# Side-chain preferences of a minibinder against a Streptomyces DUF5753 protein

The starting design is an 87-residue minibinder that rests its first helix, the following loop and parts of its second helix against a DUF5753 domain-containing protein from Streptomyces. All structures here are computed, and every statement about binding comes from a prediction of the interface, not a measurement.

Target sequence: MSERRERERAYAAEGVVWSRLAGLLPGAEDVAEIQGCWDIGEQEAGLFRLVDRLFELGLSVDDRTRAELAVMAQQWGVWDQLATDIVDLPGFERKLRVVEGLEPVDRAGGLALVPWMRCEPCGRILALEHRHESWGALSFSPVSYVVSVPDGSGTQIVLDAEGTGAVWRALDRLTESCREAAKIDGNLWGVGGD

Starting binder sequence: MEELLRRMNNRVKNNPFLDDEAVEVFFRGLDIVRNNGKGLTEEKLIKSEEDFKKIYELLKGVNITEEEIQEFLKKLEEIQEKWRKEQ

Computed backbone of the complex, before any changes:
Amino acid sequence: MSERRERERAYAAEGVVWSRLAGLLPGAEDVAEIQGCWDIGEQEAGLFRLVDRLFELGLSVDDRTRAELAVMAQQWGVWDQLATDIVDLPGFERKLRVVEGLEPVDRAGGLALVPWMRCEPCGRILALEHRHESWGALSFSPVSYVVSVPDGSGTQIVLDAEGTGAVWRALDRLTESCREAAKIDGNLWGVGGD
Amino acid sequence: MEELLRRMNNRVKNNPFLDDEAVEVFFRGLDIVRNNGKGLTEEKLIKSEEDFKKIYELLKGVNITEEEIQEFLKKLEEIQEKWRKEQ
Repeated sequence: MSERRERERAYAAEGVVWSRLAGLLPGAEDVAEIQGCWDIGEQEAGLFRLVDRLFELGLSVDDRTRAELAVMAQQWGVWDQLATDIVDLPGFERKLRVVEGLEPVDRAGGLALVPWMRCEPCGRILALEHRHESWGALSFSPVSYVVSVPDGSGTQIVLDAEGTGAVWRALDRLTESCREAAKIDGNLWGVGGD
Repeated sequence: MEELLRRMNNRVKNNPFLDDEAVEVFFRGLDIVRNNGKGLTEEKLIKSEEDFKKIYELLKGVNITEEEIQEFLKKLEEIQEKWRKEQ
């Protein structure tokens, strides 16, 4: 029972992010179209349309918004198709960098890490961890999201990709230290400095 | 086929309103098709008409088209039949 409630809360929270992303578009008809895709369970089509419209209108996105688009695309299984477009969207301030097309880094146990995001102030890296399949390709979905801390300790934060809201929690873990460092320095980054 | 499997996987995984038993049966079938029958055992087979109906209704519930559902189920049956003949 609590597991279903947890999934329902995660879905609702993701819907709030979706509505905010749809709201990037200035036209009410565009916003309604993107929101309509969420409402009918066509998140993939909605993401393709949203990204297309951002480009067609020449709209800029900040680094947090770009990361949210990437996480949403990963969540709904279309990151591979949208990666180049999301990375290429125009934007300002790059404290949080999203990348695509990097070579996998092999690990023990038949696993590979594909670098995905970097928090520039602290240097933490979020990677998609895939399994090598016996036929040579990577698994079509990650098995984990891995946040590496660049302090020489070898510390990694590993989130099972099947966990509720895992990719969103991975984004939170990527950025948590950067937010703390900014607060200590007396500067807050992001909207409103909080 | 790979794009279809990924879309089905994510829609079923991300929808909190689906019947848990149907989800479990679907992921078992998905694994059979995704792995092309590698590692398949008698215990893992999707055998009953009831289980196939659960998969069908689940996929309809997440807006997978009739044609796509039939493509998936046909592939699942082909893989399982090949496995049975090879035992």

On the binder's first helix, Arg6 and Asn9 lie against target Phe140, Asn10 and Asn14 meet target Gln75 and Trp76, and Arg11 forms salt bridges with target Glu42 and Glu44. Binder Pro16, Phe17 and Asp20 face the target's N-terminal helix, which presents Arg4, Arg7, Glu8 and Tyr11. Farther along the binder, Arg34 also reaches target Phe140, while the loop residues Lys38 and Asn63 meet target Trp135 and Ile40, respectively.

Each trial is compared with its parent, the best design up to that point.

## The first helix and the contacts around it

Trial 1 puts glycine in place of Glu2, near the start of the binder's first helix, and predicted affinity is essentially unchanged. The glutamate only grazes target Phe140, and the glycine makes no lasting contact, so this side chain appears to contribute little. The mutation is not kept.

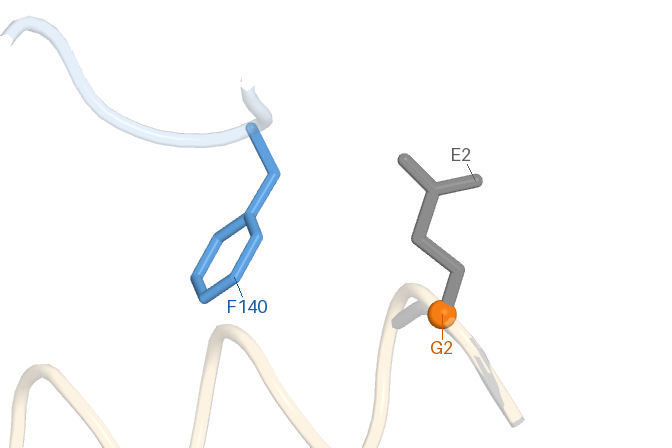
Glycine in place of binder Glu2 near target Phe140, with the old side chain in gray, the new one in orange and target residues in blue. Each close-up shows one of several predicted models, with close polar atoms joined by dashes; some don't hold up in repeat predictions, and the text doesn't count them.

Trial 2 combines histidine in place of Pro16 with isoleucine in place of Arg34, and predicted affinity is far lower. In the parent, the loop proline nestles against target Arg7, Glu8 and Tyr11 while its backbone hydrogen-bonds to target Arg4. Binder Arg34, on the second helix, leans on target Phe140. The variant cannot be placed reliably on the target. Losing proline's rigid ring may loosen the loop, and isoleucine may lack the reach of arginine, but the effects cannot be separated. Both mutations are dropped.

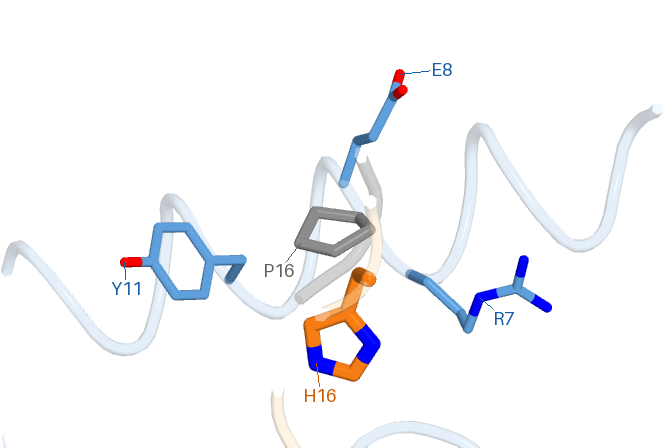
Histidine in place of binder Pro16, with target Arg7, Glu8 and Tyr11.

In trial 3, lysine in place of Arg6 and tyrosine in place of Arg11 give a much lower predicted affinity. The parent's Arg6 touches target Gly77 and Phe140 and hydrogen-bonds to the latter's backbone, while its Arg11 pairs with target Glu42 and Glu44. The variant has no dependable binding mode from which to read new contacts. Removing a positive charge from an acidic patch is a plausible cause, although neither mutation is tested alone here. The parent stays.

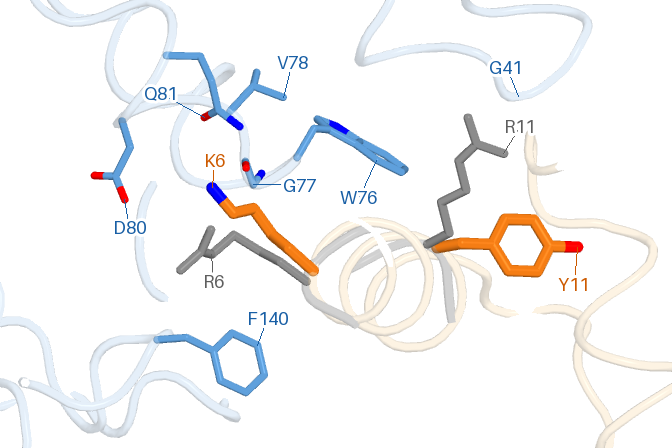
Lysine in place of binder Arg6 and tyrosine in place of Arg11, overlaid on the parent's pose, with target residues including Gly41, Trp76, Asp80 and Phe140.

Trial 4 introduces asparagine in place of Arg11 and tyrosine in place of Asn63. Predicted affinity is again far lower, and the variant's position on the target is uncertain. A short, neutral asparagine cannot reproduce the salt bridges to target Glu42 and Glu44, and a bulky tyrosine may not preserve the hydrogen bond from binder Asn63 to the backbone of target Ile40. Either could be responsible, and neither is retained.

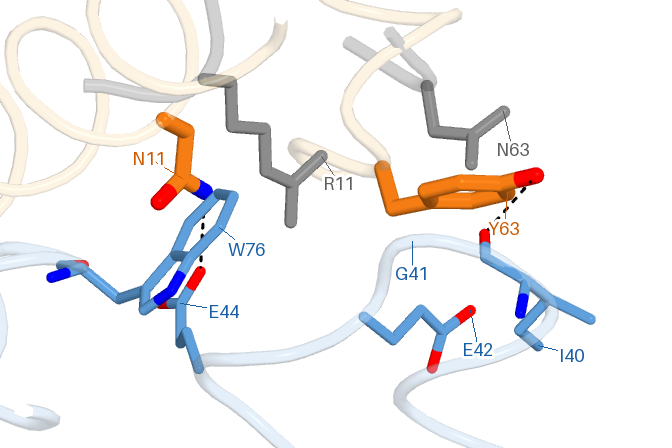
Tyrosine in place of binder Asn63 and asparagine in place of Arg11, with target Ile40, Gly41, Glu42, Glu44 and Trp76.

With lysine in place of Asn10, trial 5 has lower predicted affinity. The asparagine, on the first helix, rests against target Trp76 and hydrogen-bonds to the backbone of target Gln75. Lysine gives up that bond and lies along target Gln75, Trp76 and Gly77. Elsewhere, binder Lys13 gains a hydrogen bond to the backbone of target Ala161 and a contact with Glu162. The added contacts do not compensate, perhaps because a long, charged side chain fits poorly where it finds no acidic partner. The starting design remains the parent.

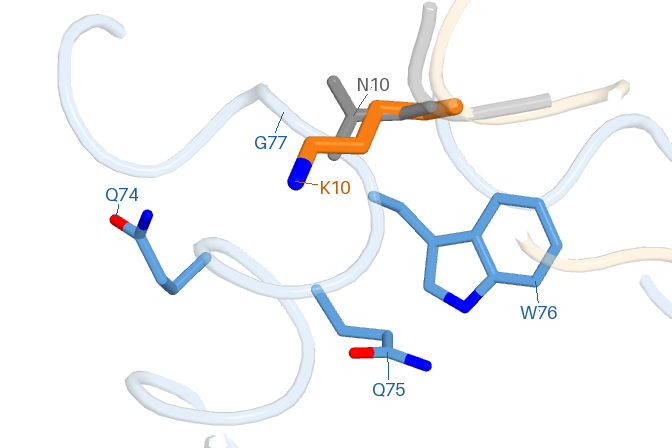
Lysine in place of binder Asn10, with target Gln74, Gln75, Trp76 and Gly77.

Trial 6 puts lysine in place of both Arg6 and Arg34, and predicted affinity is higher. Binder Lys6 still touches target Phe140, but trades the backbone hydrogen bond there and the Gly77 contact for a salt bridge with target Asp80. Binder Lys34 keeps the contact with Phe140, whereas binder Asn9 loses it. The new charge pair may explain the gain, though the credit belongs to the mutations jointly, and both are carried forward. Since Lys6 is accommodated here, the tyrosine becomes the likelier source of the loss in trial 3.

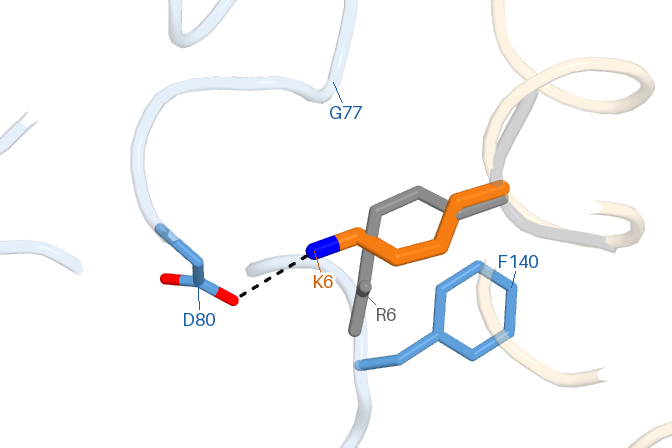
Lysine in place of binder Arg6, with target Gly77, Asp80 and Phe140.

Valine in place of Asn10, in trial 7, raises predicted affinity. In the current parent, the asparagine simply rests against target Trp76, without its earlier hydrogen bond, and valine does the same. The contacts alone therefore do not explain the gain. A compact, nonpolar side chain may suit the tryptophan ring better than polar asparagine or the charged lysine of trial 5. Val10 joins Lys6 and Lys34 in the parent.

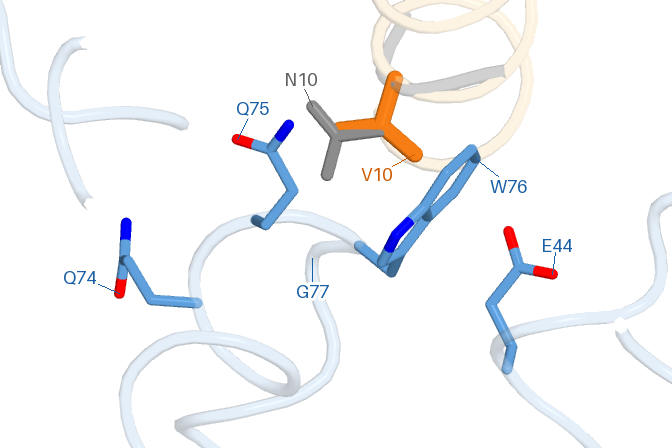
Valine in place of binder Asn10, with target Glu44, Gln74, Gln75, Trp76 and Gly77.

## The target surface from Ile40 to Glu44

Trial 8 tests lysine in place of Arg11, which lowers predicted affinity. Lysine keeps the salt bridge with target Glu44 and adds a hydrogen bond to the backbone of target Gly41, but no longer pairs with Glu42. Positive charge alone seems insufficient: arginine's broad guanidinium group can span neighboring carboxylates more readily than lysine's amine. The parent keeps Arg11.

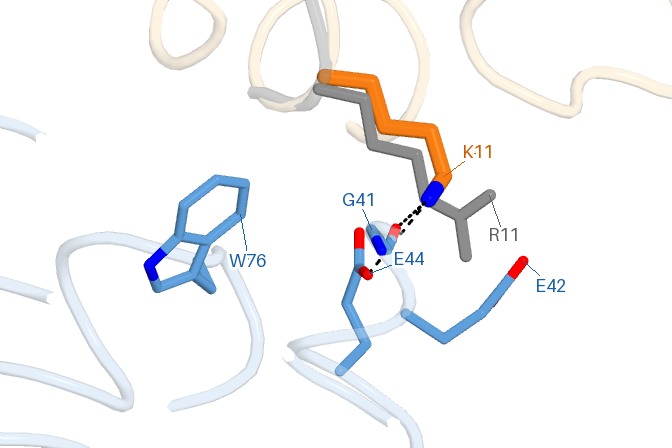
Lysine in place of binder Arg11, with target Gly41, Glu42, Glu44 and Trp76.

Predicted affinity is also lower in trial 9, with serine in place of Asn63. The binder loop loses its hydrogen bond to the backbone of target Ile40, and the serine only brushes target Glu42. Binder Arg7 also parts from target Glu44. Serine can form hydrogen bonds but is probably too short to make this one, and it is not adopted.

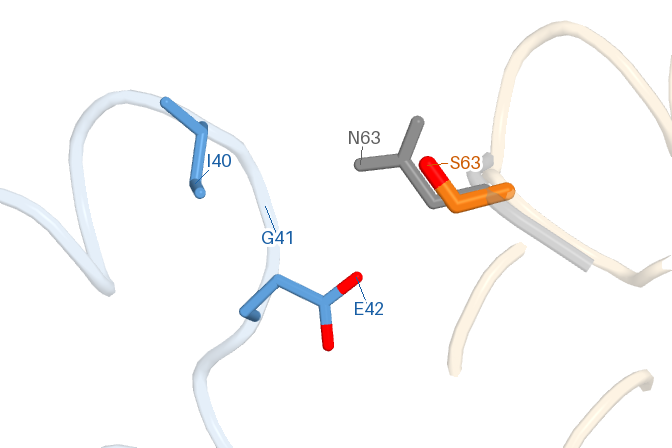
Serine in place of binder Asn63, with target Ile40, Gly41 and Glu42.

## The first helix, its adjoining loop and the start of the second helix

Trial 10 pairs phenylalanine in place of Leu5 with isoleucine in place of Leu18, and predicted affinity falls sharply. In this parent, Leu5 on the first helix touches target Phe140, and the loop backbone at Leu18 hydrogen-bonds to target Arg4. Neither replacement holds a persistent contact. The salt bridges from binder Arg11 to target Glu42 and from binder Asp20 to target Arg7 disappear, as does the contact between binder Lys34 and target Phe140. This widespread disruption cannot be assigned to either mutation, and both are discarded.

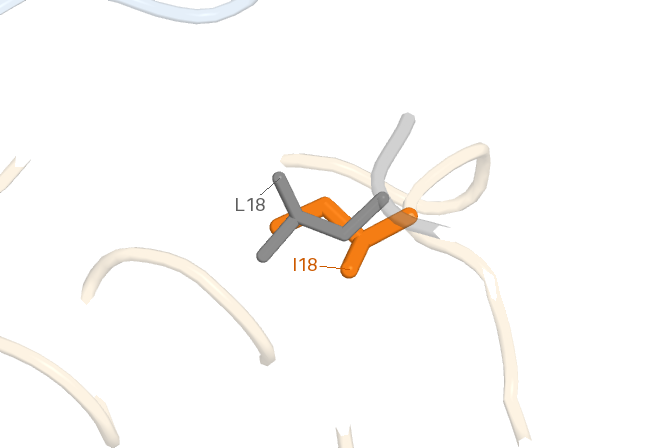
Isoleucine in place of binder Leu18, with the parent overlaid on the new pose and no target residue near enough to be drawn.

In trial 11, alanine in place of Leu18 makes predicted affinity far lower. The backbone hydrogen bond switches from target Arg4 to target Arg7, and binder Asp20 loses its salt bridge with Arg4. Binder Phe17 leaves target Tyr11, and binder Arg7 leaves target Glu44. Although leucine meets the target through its backbone, its side chain may hold the loop in a shape that aligns its neighbors. The parent is unchanged.

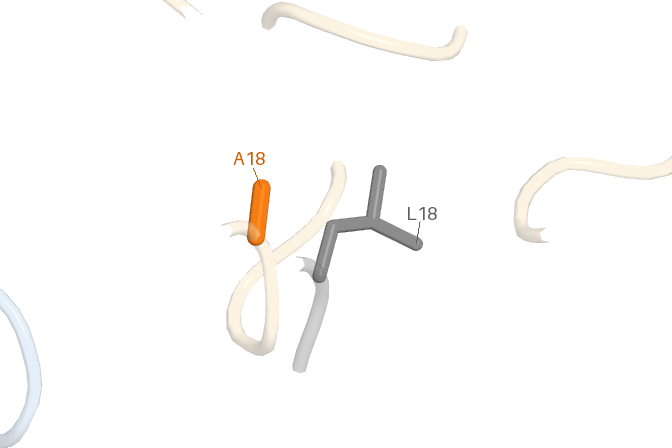
Alanine in place of binder Leu18, with no target residue close enough to show.

Trial 12, with histidine in place of Arg11, yields a much lower predicted affinity. Histidine touches and hydrogen-bonds to target Glu44, but the salt bridges with Glu42 and Glu44 are gone. It is shorter than arginine and mostly uncharged at neutral pH, so the result agrees with the other replacements here in suggesting a need for both reach and charge. Arg11 stays.

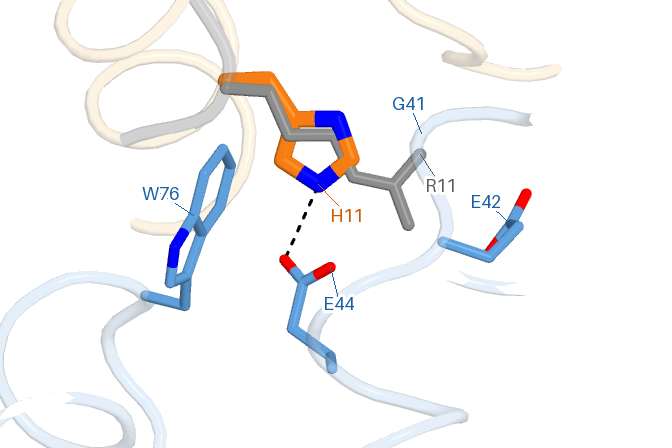
Histidine in place of binder Arg11, with target Gly41, Glu42, Glu44 and Trp76.

Tyrosine in place of Leu18 lowers predicted affinity in trial 13. As with alanine, the backbone hydrogen bond moves from target Arg4 to target Arg7. Binder Asp20 loses its pairing with Arg4 and comes near the like charge of target Glu3. Binder Phe17 separates from target Glu8, and binder Lys34 from target Phe140. Since smaller and larger side chains both disturb the region, leucine's particular shape seems to matter, and it is retained.

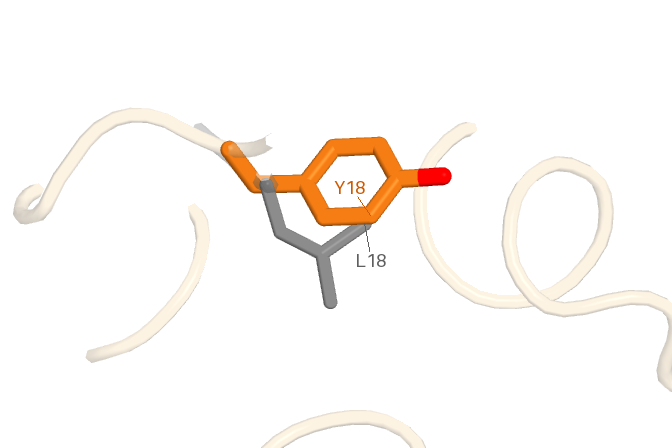
Tyrosine in place of binder Leu18, with no target residue within drawing range.

Trial 14 carries glutamine in place of Lys6 and leucine in place of Asp20, and predicted affinity is lower. The parent's Lys6 touches target Gly77 and pairs with Asp80, whereas glutamine only rests on target Phe140. On the second helix, leucine forfeits the aspartate's salt bridges with target Arg4 and Arg7 and finds no stable partner. The binder shifts: its Val10 reaches target Gly77, and the backbones of its Val12 and Lys13 hydrogen-bond to target Arg7. Meanwhile, binder Arg7, Arg11 and Leu18 lose their links to target Glu44, Glu42 and Arg4, respectively. Lost charge pairing at either mutated position could account for the decline. Neither mutation is kept.

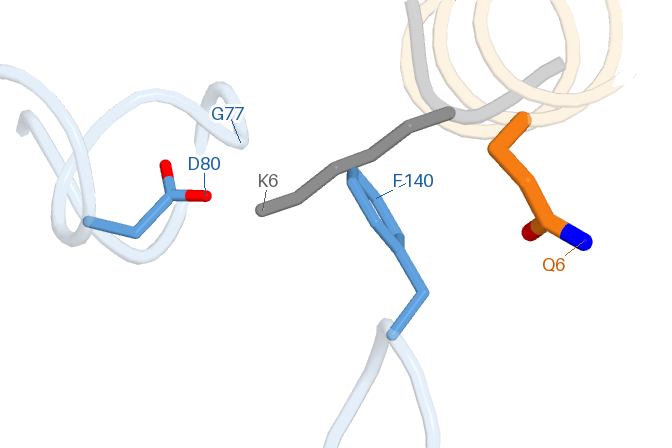
Glutamine in place of binder Lys6, with target Gly77, Asp80 and Phe140.

Trial 15 puts phenylalanine in place of Asn9, and predicted affinity is higher. The asparagine, on the first helix, makes only a glancing contact with target Ser141, whereas phenylalanine lies against both Phe140 and Ser141. Binder Lys6 also gains a hydrogen bond to the backbone of target Phe140. An aromatic ring probably covers this nonpolar part of the target loop better than a small amide does. The mutation is kept.

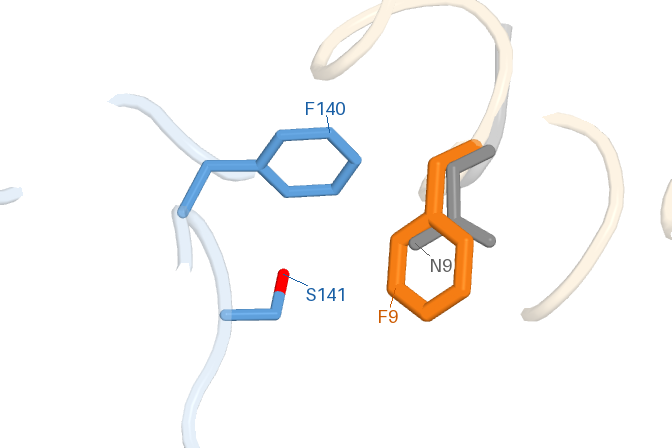
Phenylalanine in place of binder Asn9, with target Phe140 and Ser141.

## The whole interface

The best design overall carries lysine in place of Arg6 and Arg34, phenylalanine in place of Asn9, and valine in place of Asn10. Its predicted affinity is far higher than that of the starting design, and its interface is modelled with confidence.

Final binder sequence: MEELLKRMFVRVKNNPFLDDEAVEVFFRGLDIVKNNGKGLTEEKLIKSEEDFKKIYELLKGVNITEEEIQEFLKKLEEIQEKWRKEQ

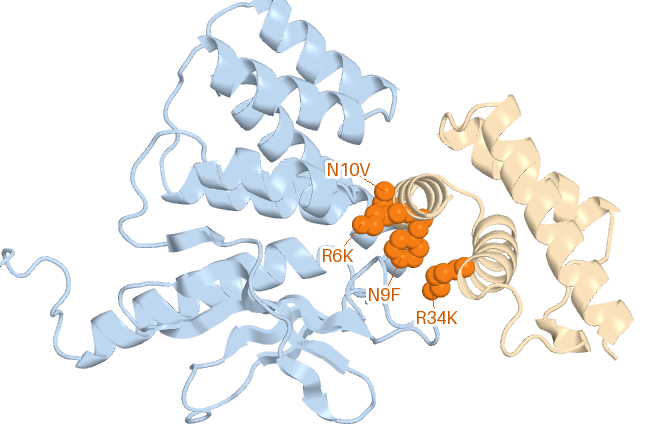
The final complex, with the target in pale blue, the binder in pale orange and the side chains that differ from the start as orange spheres.

The predictions favor a first helix that offers nonpolar side chains to the target's aromatic residues: a ring at position 9 against Phe140 and a compact valine at position 10 against Trp76. Beside these, they favor arginine at position 11 to span target Glu42 and Glu44. Lysines at positions 6 and 34, meeting target Asp80 and Phe140, are supported as a pair.

Outside that helix, the predictions favor Leu18, whose backbone meets target Arg4, and Asn63, which reaches the backbone of target Ile40. Binder Pro16 and Asp20 appear worth keeping against the target's N-terminal helix, although each is changed only alongside another mutation. Binder Asn14 and Phe17 also form part of the interface but are untested. The changes to avoid, as far as predicted affinity goes, are lysine or neutral residues at position 11, lysine at position 10, a much smaller or larger side chain at position 18, and a shorter one at position 63.